# Substitutions in a minibinder against a T9SS sorting domain-containing protein

An arginine on a target strand stands out at this site, meeting a glutamate, an isoleucine and a phenylalanine of the binder at once. The target is a T9SS type A sorting domain-containing protein from Cyanobacteriota. All structures and outcomes here are computed predictions rather than measurements.

Target sequence, possibly one domain of the protein: MPARSSPLAALSVRTVARASQQEPGGTLGSALRVRPIPGKFNRLDSVSRSDRDLYRLVVKNPSTMQIVFRKSGAPTVQLAVLNARGRVLRFGGQKLSFPVLGGVRKFSLTGLMPSTYFVRVSTASSAPVNYRLRLSVSNLPTS

Starting minibinder, 67 residues: NKDYTYEVSFKFKGNTYTLIFLPPKGILFMEKDGNPKPIKEAIKSDLSFDEILEEMKKLALKKAKEQ

Structure prediction before any mutation:
């Protein structure tokens, strides 16, 4: 039987070690510390009504933060950026808490002041919702 | 030892498909041109490296045919 000519013969394959095996907790104190900052952070995880995920970012310089969030399936996921006190951050007059309905949410925060911030992923779904979170933090240029 | 994520990407009819699997949590995620797509299939987490890749390649072929 001749070998099937398949686009899959040219598959791109890779593996990536997880930066941390620790789970992101559901409270400010149990949040998973994002490292490196500045730098890029990628996470594949899940949330449910009983299992929200928090990520802690310690920003030491004025920065731009980029967030790319993807979820699988129909349930809505709420994505929020919190200040050091765990309240939803207001940035440029906008409250940074968003329902993710269409599967993807992307945005940038230019001019983020040094502080501790959190990213919270939550859902009202009793069934687990899988997601991918990418965070990129870069220092703003100094004079 | 460290956990690993496995990623298999391919192009089919002008679109890029990516399957991403995290065995310790049993999370399987699919994207078409960066857009999440539902995926009902599962891959067993207790497979060897080569077996995981073979299962992911089989799943990629199945998904390409469904398109």
């Amino acid at each position: 039987m001749p070998a099937r000519s398949s686009p899959l013969a040219a598959l791109s394959v890779r593996t990536v070690a997880r930066a941390s095996q620790q789970e992101p907790g559901g409270t400010l104190g149990s949040a998973l510390r994002v490292r490196p900052i500045p730098g890029k952070f990628n996470r594949l995880d899940s949330v449910s009504r009983s299992d929200r995920d928090l990520y802690r970012l310690v920003v030491k310089n004025p920065s731009t933060m980029q967030i790319v969030f993807r979820k699988s399936g129909a349930p809505t996921v709420q994505l929020a950026v919190l200040n050091a006190r765990g309240r939803v951050l207001r940035f440029g007059g906008q409250k940074l808490s968003f329902p993710v309905l269409g599967g993807v949410r992307k945005f940038s925060l230019t001019g983020l002041m040094p502080s501790t911030y959190f990213v919270r992923v939550s859902t009202a779904s009793s069934a687990p919702v899988n997601y991918r979170l990418r965070l990129s933090v870069s220092n703003l240029p100094t004079s | 030892n460290k956990d690993y994520t496995y990623e298999v990407s391919f192009k089919f009819k002008g679109n890029t498909y990516t399957l991403i699997f995290l065995p310790p949590k049993g999370i399987l995620f699919m994207e078409k041109d960066g857009n999440p797509k539902p995926i009902k299939e599962a891959i067993k987490s207790d497979l060897s490296f080569d077996e995981i890749l073979e299962e992911m390649k089989k799943l990629a072929l199945k998904k390409a045919k469904e398109q």

The binder's first strand pairs with the target backbone from S12 to R18, while its third strand lies against target L44 and N130 through R132, the arginine above. Each step makes one substitution in the binder and is compared with the baseline, the best design so far.

## Step 1: T5G

T5, in the binder's first strand, shares a backbone hydrogen bond with target V16. Glycine here is predicted to be strongly deleterious, and no reliable pose emerges. Glycine can make the same bond, so the likely cause is added flexibility in the pairing strand.

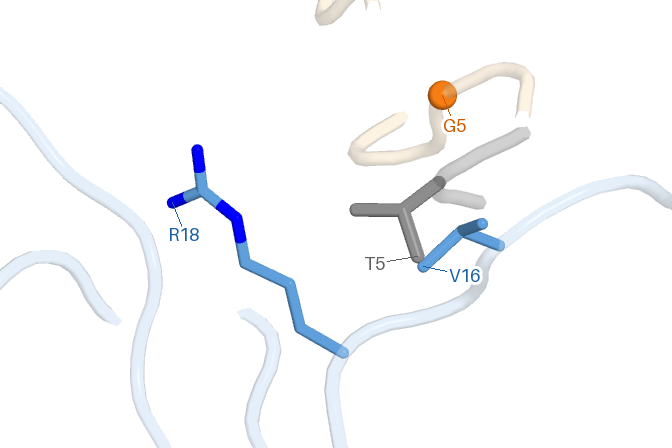
T5G beside target V16 and R18, with the old side chain in gray, the new residue in orange and target residues in blue. Each close-up shows one of several predicted models, with close polar atoms joined by dashes; a bond that most other predictions lack is treated as absent in the text.

## Step 2: N1F

The binder's first residue, N1, hydrogen-bonds to target Q21 through a backbone group. Phenylalanine is predicted to be highly deleterious, leaving the binding mode uncertain. A large hydrophobic ring may suit this polar loop poorly, though the original contact hardly explains so large an effect.

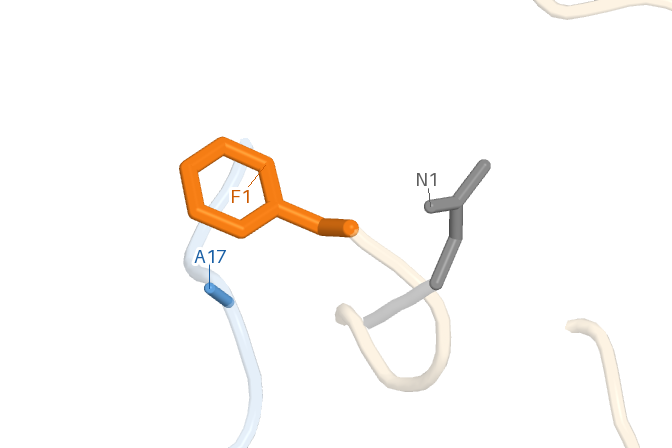
N1F near target A17, with the variant laid onto the baseline pose.

## Step 3: A60F

A60 lies in the binder's helix and has no consistent contact with the target. The change to phenylalanine is predicted to be severely deleterious. The complex cannot be modelled with confidence, perhaps because the ring crowds the binder's own fold.

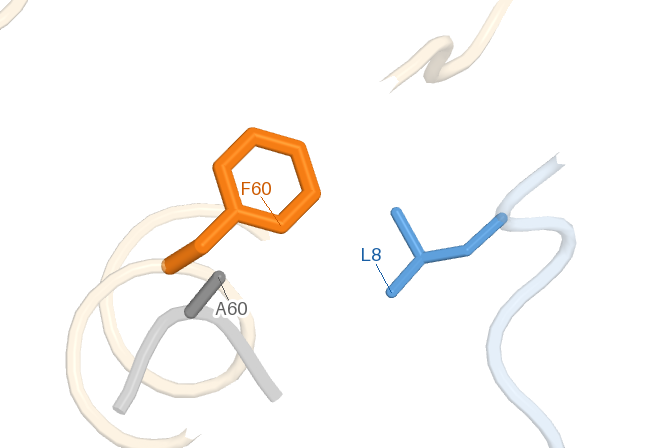
A60F shown with target L8.

## Step 4: T5N

Asparagine replaces binder T5, the backbone partner of target V16. This is predicted to be strongly deleterious, with no dependable pose. Like glycine, asparagine favors extended strands less than threonine does, which may weaken the pairing.

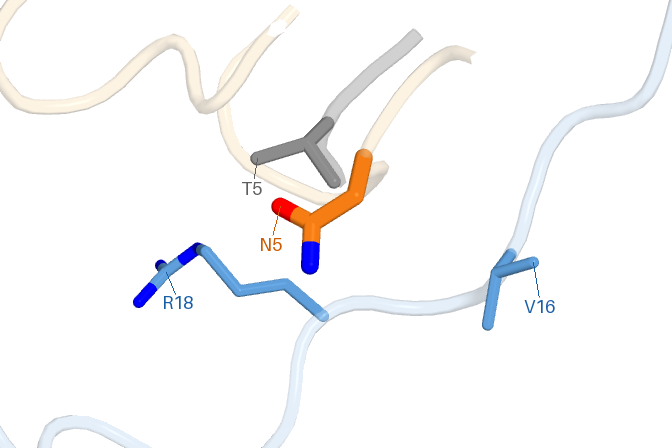
T5N beside target V16 and R18.

## Step 5: L61P

From the binder's helix, L61 rests against target L8. Proline in its place is predicted to be highly deleterious, and the binder's placement becomes unclear. Lacking an amide hydrogen, proline probably disrupts the helix as well as removing the leucine contact.

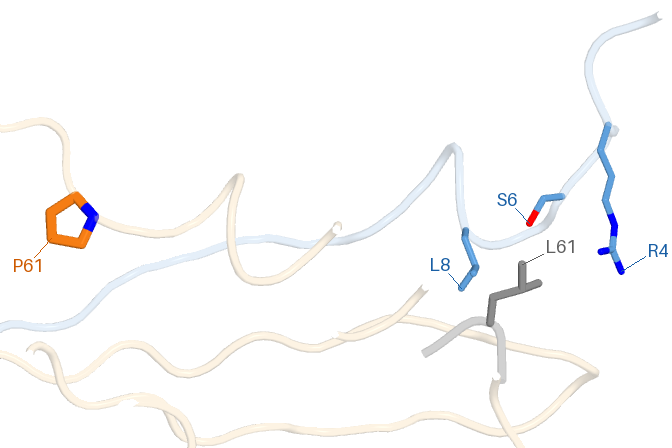
L61P overlaid on the baseline pose, with target R4, S6 and L8.

## Step 6: E7W

E7, in the binder's first strand, engages target R14 through backbone pairing, packing and a salt bridge. Tryptophan is predicted to be severely deleterious and yields no trustworthy complex. Although aromatic rings can stack on arginine, that apparently cannot replace the charge pairing here.

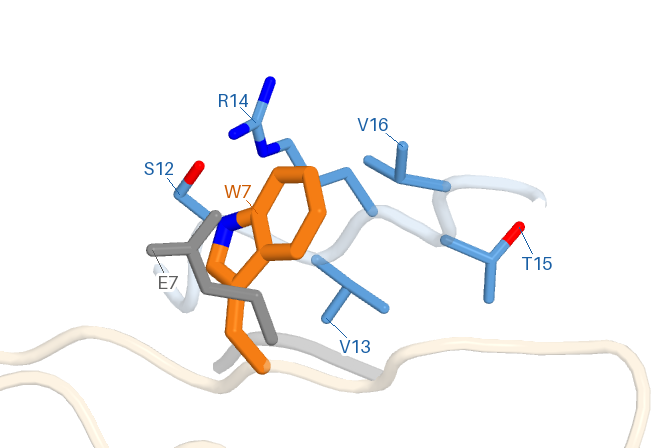
E7W laid onto the baseline pose, alongside target S12 through V16.

## Step 7: P38H

Binder loop residue P38 only grazes target S72. Exchanging it for histidine is predicted to be strongly deleterious, with the pose left unresolved. So slight a contact explains little; proline's rigidity may instead help shape the loop.

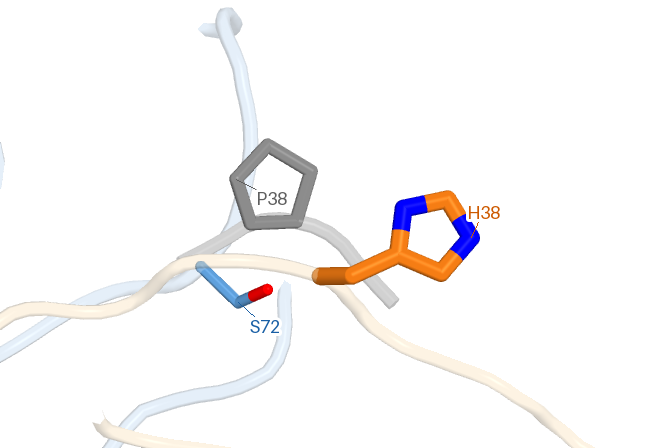
P38H near target S72, superposed on the baseline pose.

## Step 8: E31D

E31, in the binder's third strand, forms salt bridges with target R70 and R132. Shortening it to aspartate is predicted to be highly deleterious, and no convincing arrangement results. The charge is unchanged, which suggests that glutamate's extra methylene is needed to reach both arginines.

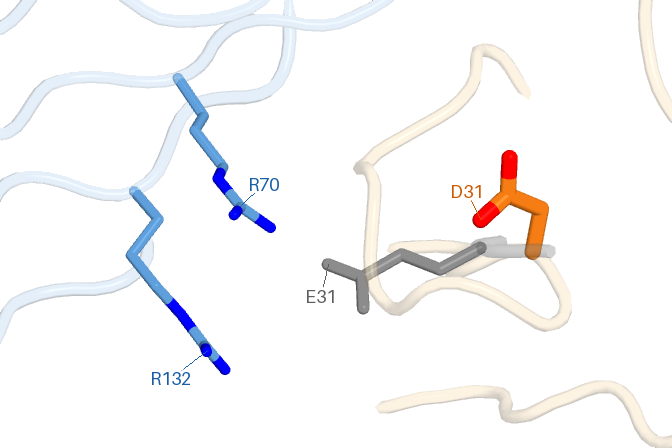
E31D with target R70 and R132.

## Step 9: T5E

Glutamate replaces binder T5, whose backbone pairs with target V16. The substitution is predicted to be beneficial and enters the baseline.

E5 keeps the backbone bond and adds packing against target L44, while binder D3 loses its salt bridge to target R18. The gain plausibly comes from a side chain with more reach than threonine, glycine or asparagine. Its negative charge may also suit the neighborhood of R18.

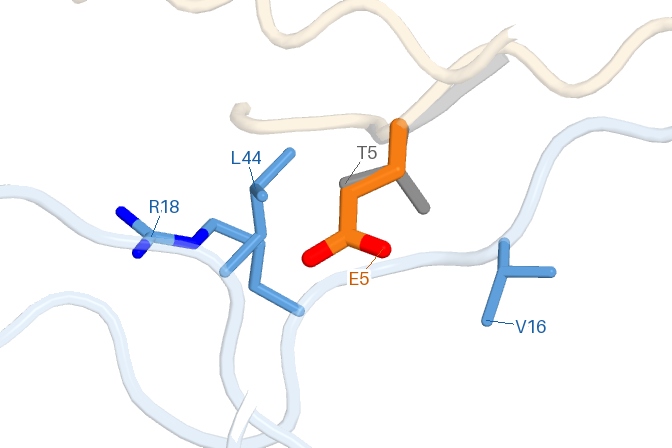
T5E among target V16, R18 and L44.

## Step 10: K25H

K25, in a binder loop, lies against target E23 and forms salt bridges with both E23 and D45. Histidine is predicted to be strongly deleterious, giving no reliable pose. Shorter and mostly uncharged at neutral pH, it probably cannot serve this acidic pair.

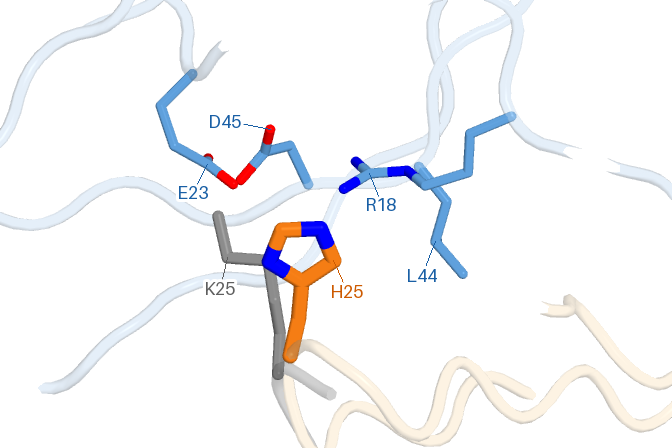
K25H placed on the baseline pose, with target R18, E23, L44 and D45.

## Step 11: P36E

Binder loop residue P36 nestles against target R70, K71, G103 and V104. Introducing glutamate is predicted to be severely deleterious, and the interface is no longer well defined. Despite the positive charges nearby, this spot seems to depend on proline's compact ring or its constrained backbone.

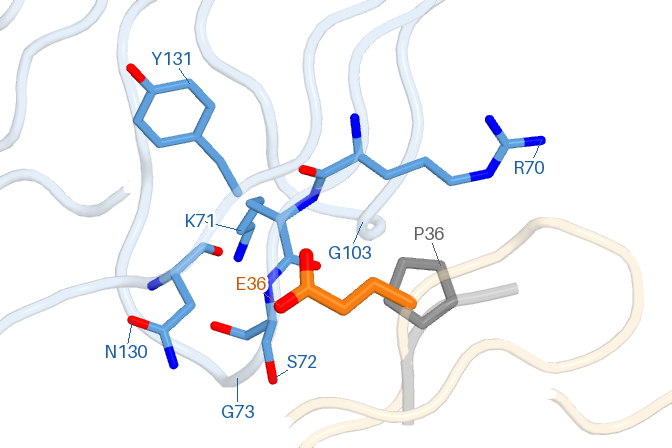
P36E overlaid on the baseline pose, near target R70 through G73, G103, N130 and Y131.

## Step 12: L28S

L28, in the binder's third strand, has a backbone hydrogen bond with target N130. Serine is predicted to be highly deleterious, leaving the docking uncertain. That bond does not require a leucine side chain, so the loss may lie in hydrophobic support for the binder's fold.

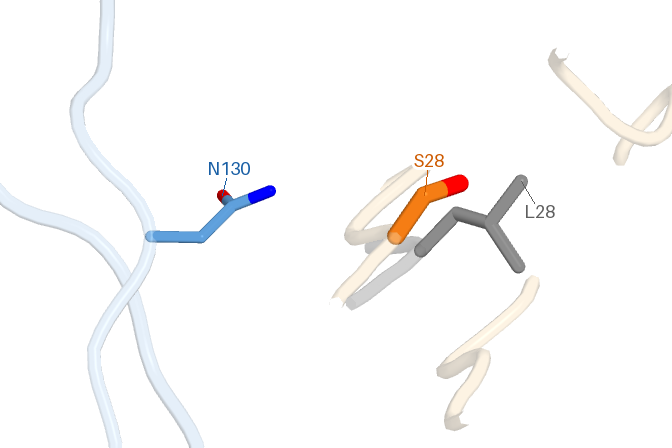
L28S next to target N130.

## Step 13: F29Y

F29 projects from the binder's third strand among target L44, R70, K71, S72, N130, Y131 and R132. Tyrosine is predicted to be strongly deleterious, with no credible pose. It adds only a hydroxyl, suggesting that this snug site lacks either the room or a hydrogen-bond partner for one.

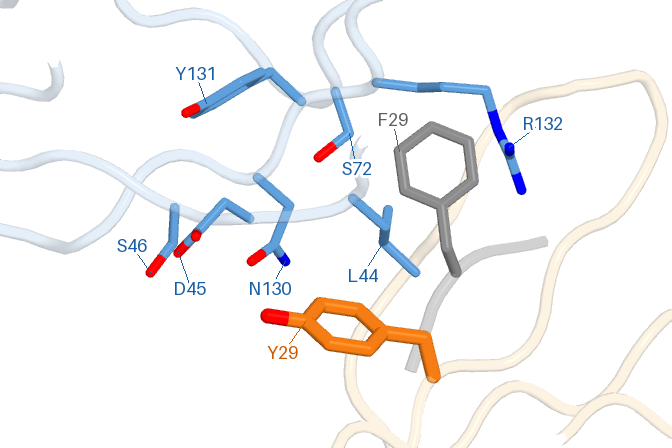
F29Y amid target L44 through S46, S72 and N130 through R132.

## Step 14: L61F

In the current baseline, binder helix residue L61 touches target P7. Phenylalanine is predicted to be neutral, so leucine stays. The ring contacts both P7 and L8 of the target without a clear gain. Together with the proline result, this suggests that the position accepts different hydrophobic residues provided they fit a helix.

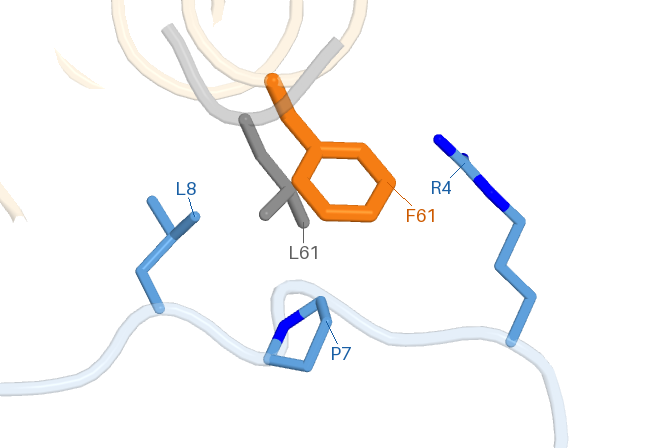
L61F with target R4, P7 and L8.

## Step 15: I20F

I20, in the binder's second strand, sits against target L44 and R132. Phenylalanine is predicted to be beneficial and joins T5E in the baseline.

F20 contacts only R132, and binder E31 stops packing against that arginine. The improvement may therefore reflect a better fit rather than wider contact, since a flat aromatic ring can lie along an arginine and interact with its positive charge.

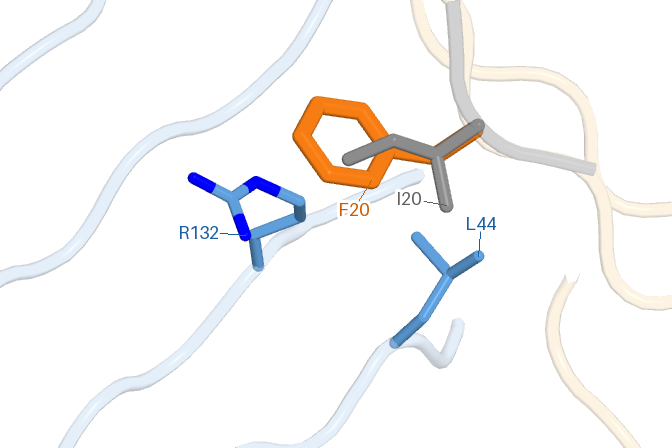
I20F beside target L44 and R132.

## Step 16: D3N

Binder loop residue D3 touches target R18 and Q21, with hydrogen bonds involving the backbone to each. Asparagine is predicted to be neutral and is not carried forward.

N3 keeps the backbone pairing with R18 but no longer packs against it, and it still touches and hydrogen-bonds to Q21. Elsewhere, binder L61 gains contact with target P7. The charge seems dispensable, perhaps because D3's salt bridge was already lost with T5E.

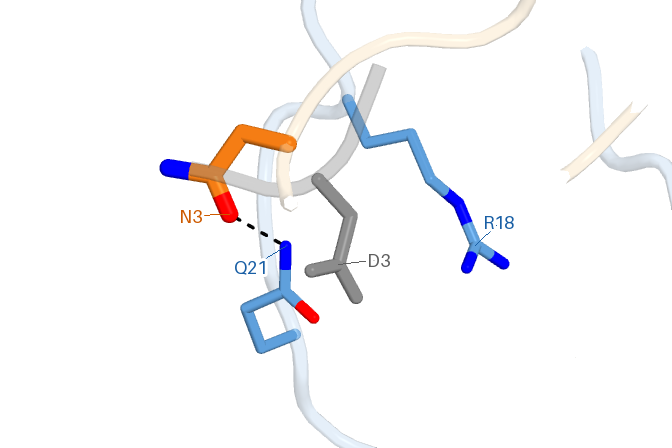
D3N with target R18 and Q21.

## Step 17: V8L

V8, in the binder's first strand, contacts target L11. Lengthening it to leucine is predicted to be beneficial, and the substitution is kept.

Binder L8 reaches both L11 and V13 of the target. Along the same strand, binder Y4 gains contact with target V16, and binder K11 with target A10. The longer side chain probably covers this hydrophobic patch more fully and helps seat the whole strand.

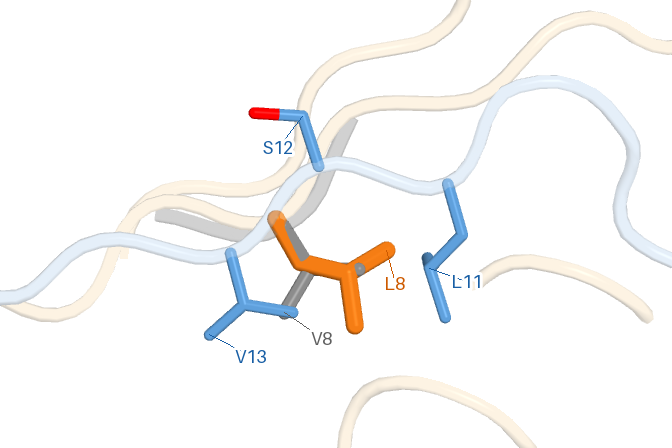
V8L alongside target L11, S12 and V13.

## The best design and what the target wants

The best design carries T5E/V8L/I20F, a combination predicted to be strongly beneficial relative to the start.

Final sequence: NKDYEYELSFKFKGNTYTLFFLPPKGILFMEKDGNPKPIKEAIKSDLSFDEILEEMKKLALKKAKEQ

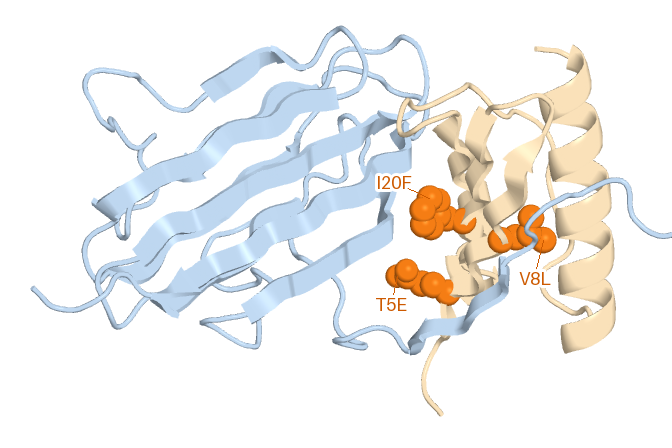
The final complex, with the target in pale blue, the binder in pale orange and side chains that differ from the start as orange spheres.

The predictions favor a binder whose first strand and preceding loop pair with the backbone of target A9, S12, R14, V16 and R18. Long acidic side chains suit the arginines there: in the final model, binder E5 forms a salt bridge with target R18, and binder E7 with target R14. Leucine at binder position 8 covers target L11 and V13.

Around target R132, the predictions favor phenylalanine at binder positions 20 and 29, glutamate at 31 to reach target R70 as well, and proline at 36. The target's acidic E23 and D45 call for a long, positive side chain such as binder K25. There is some latitude at binder position 3 (aspartate or asparagine) and 61 (leucine or phenylalanine).

They disfavor poor strand formers at binder position 5, loss of charge at 7 or 25, and even the small changes E31D and F29Y. Residues with little target contact also deserve care: the models favor keeping binder N1, L28, P38 and A60, and avoiding proline at helix position 61.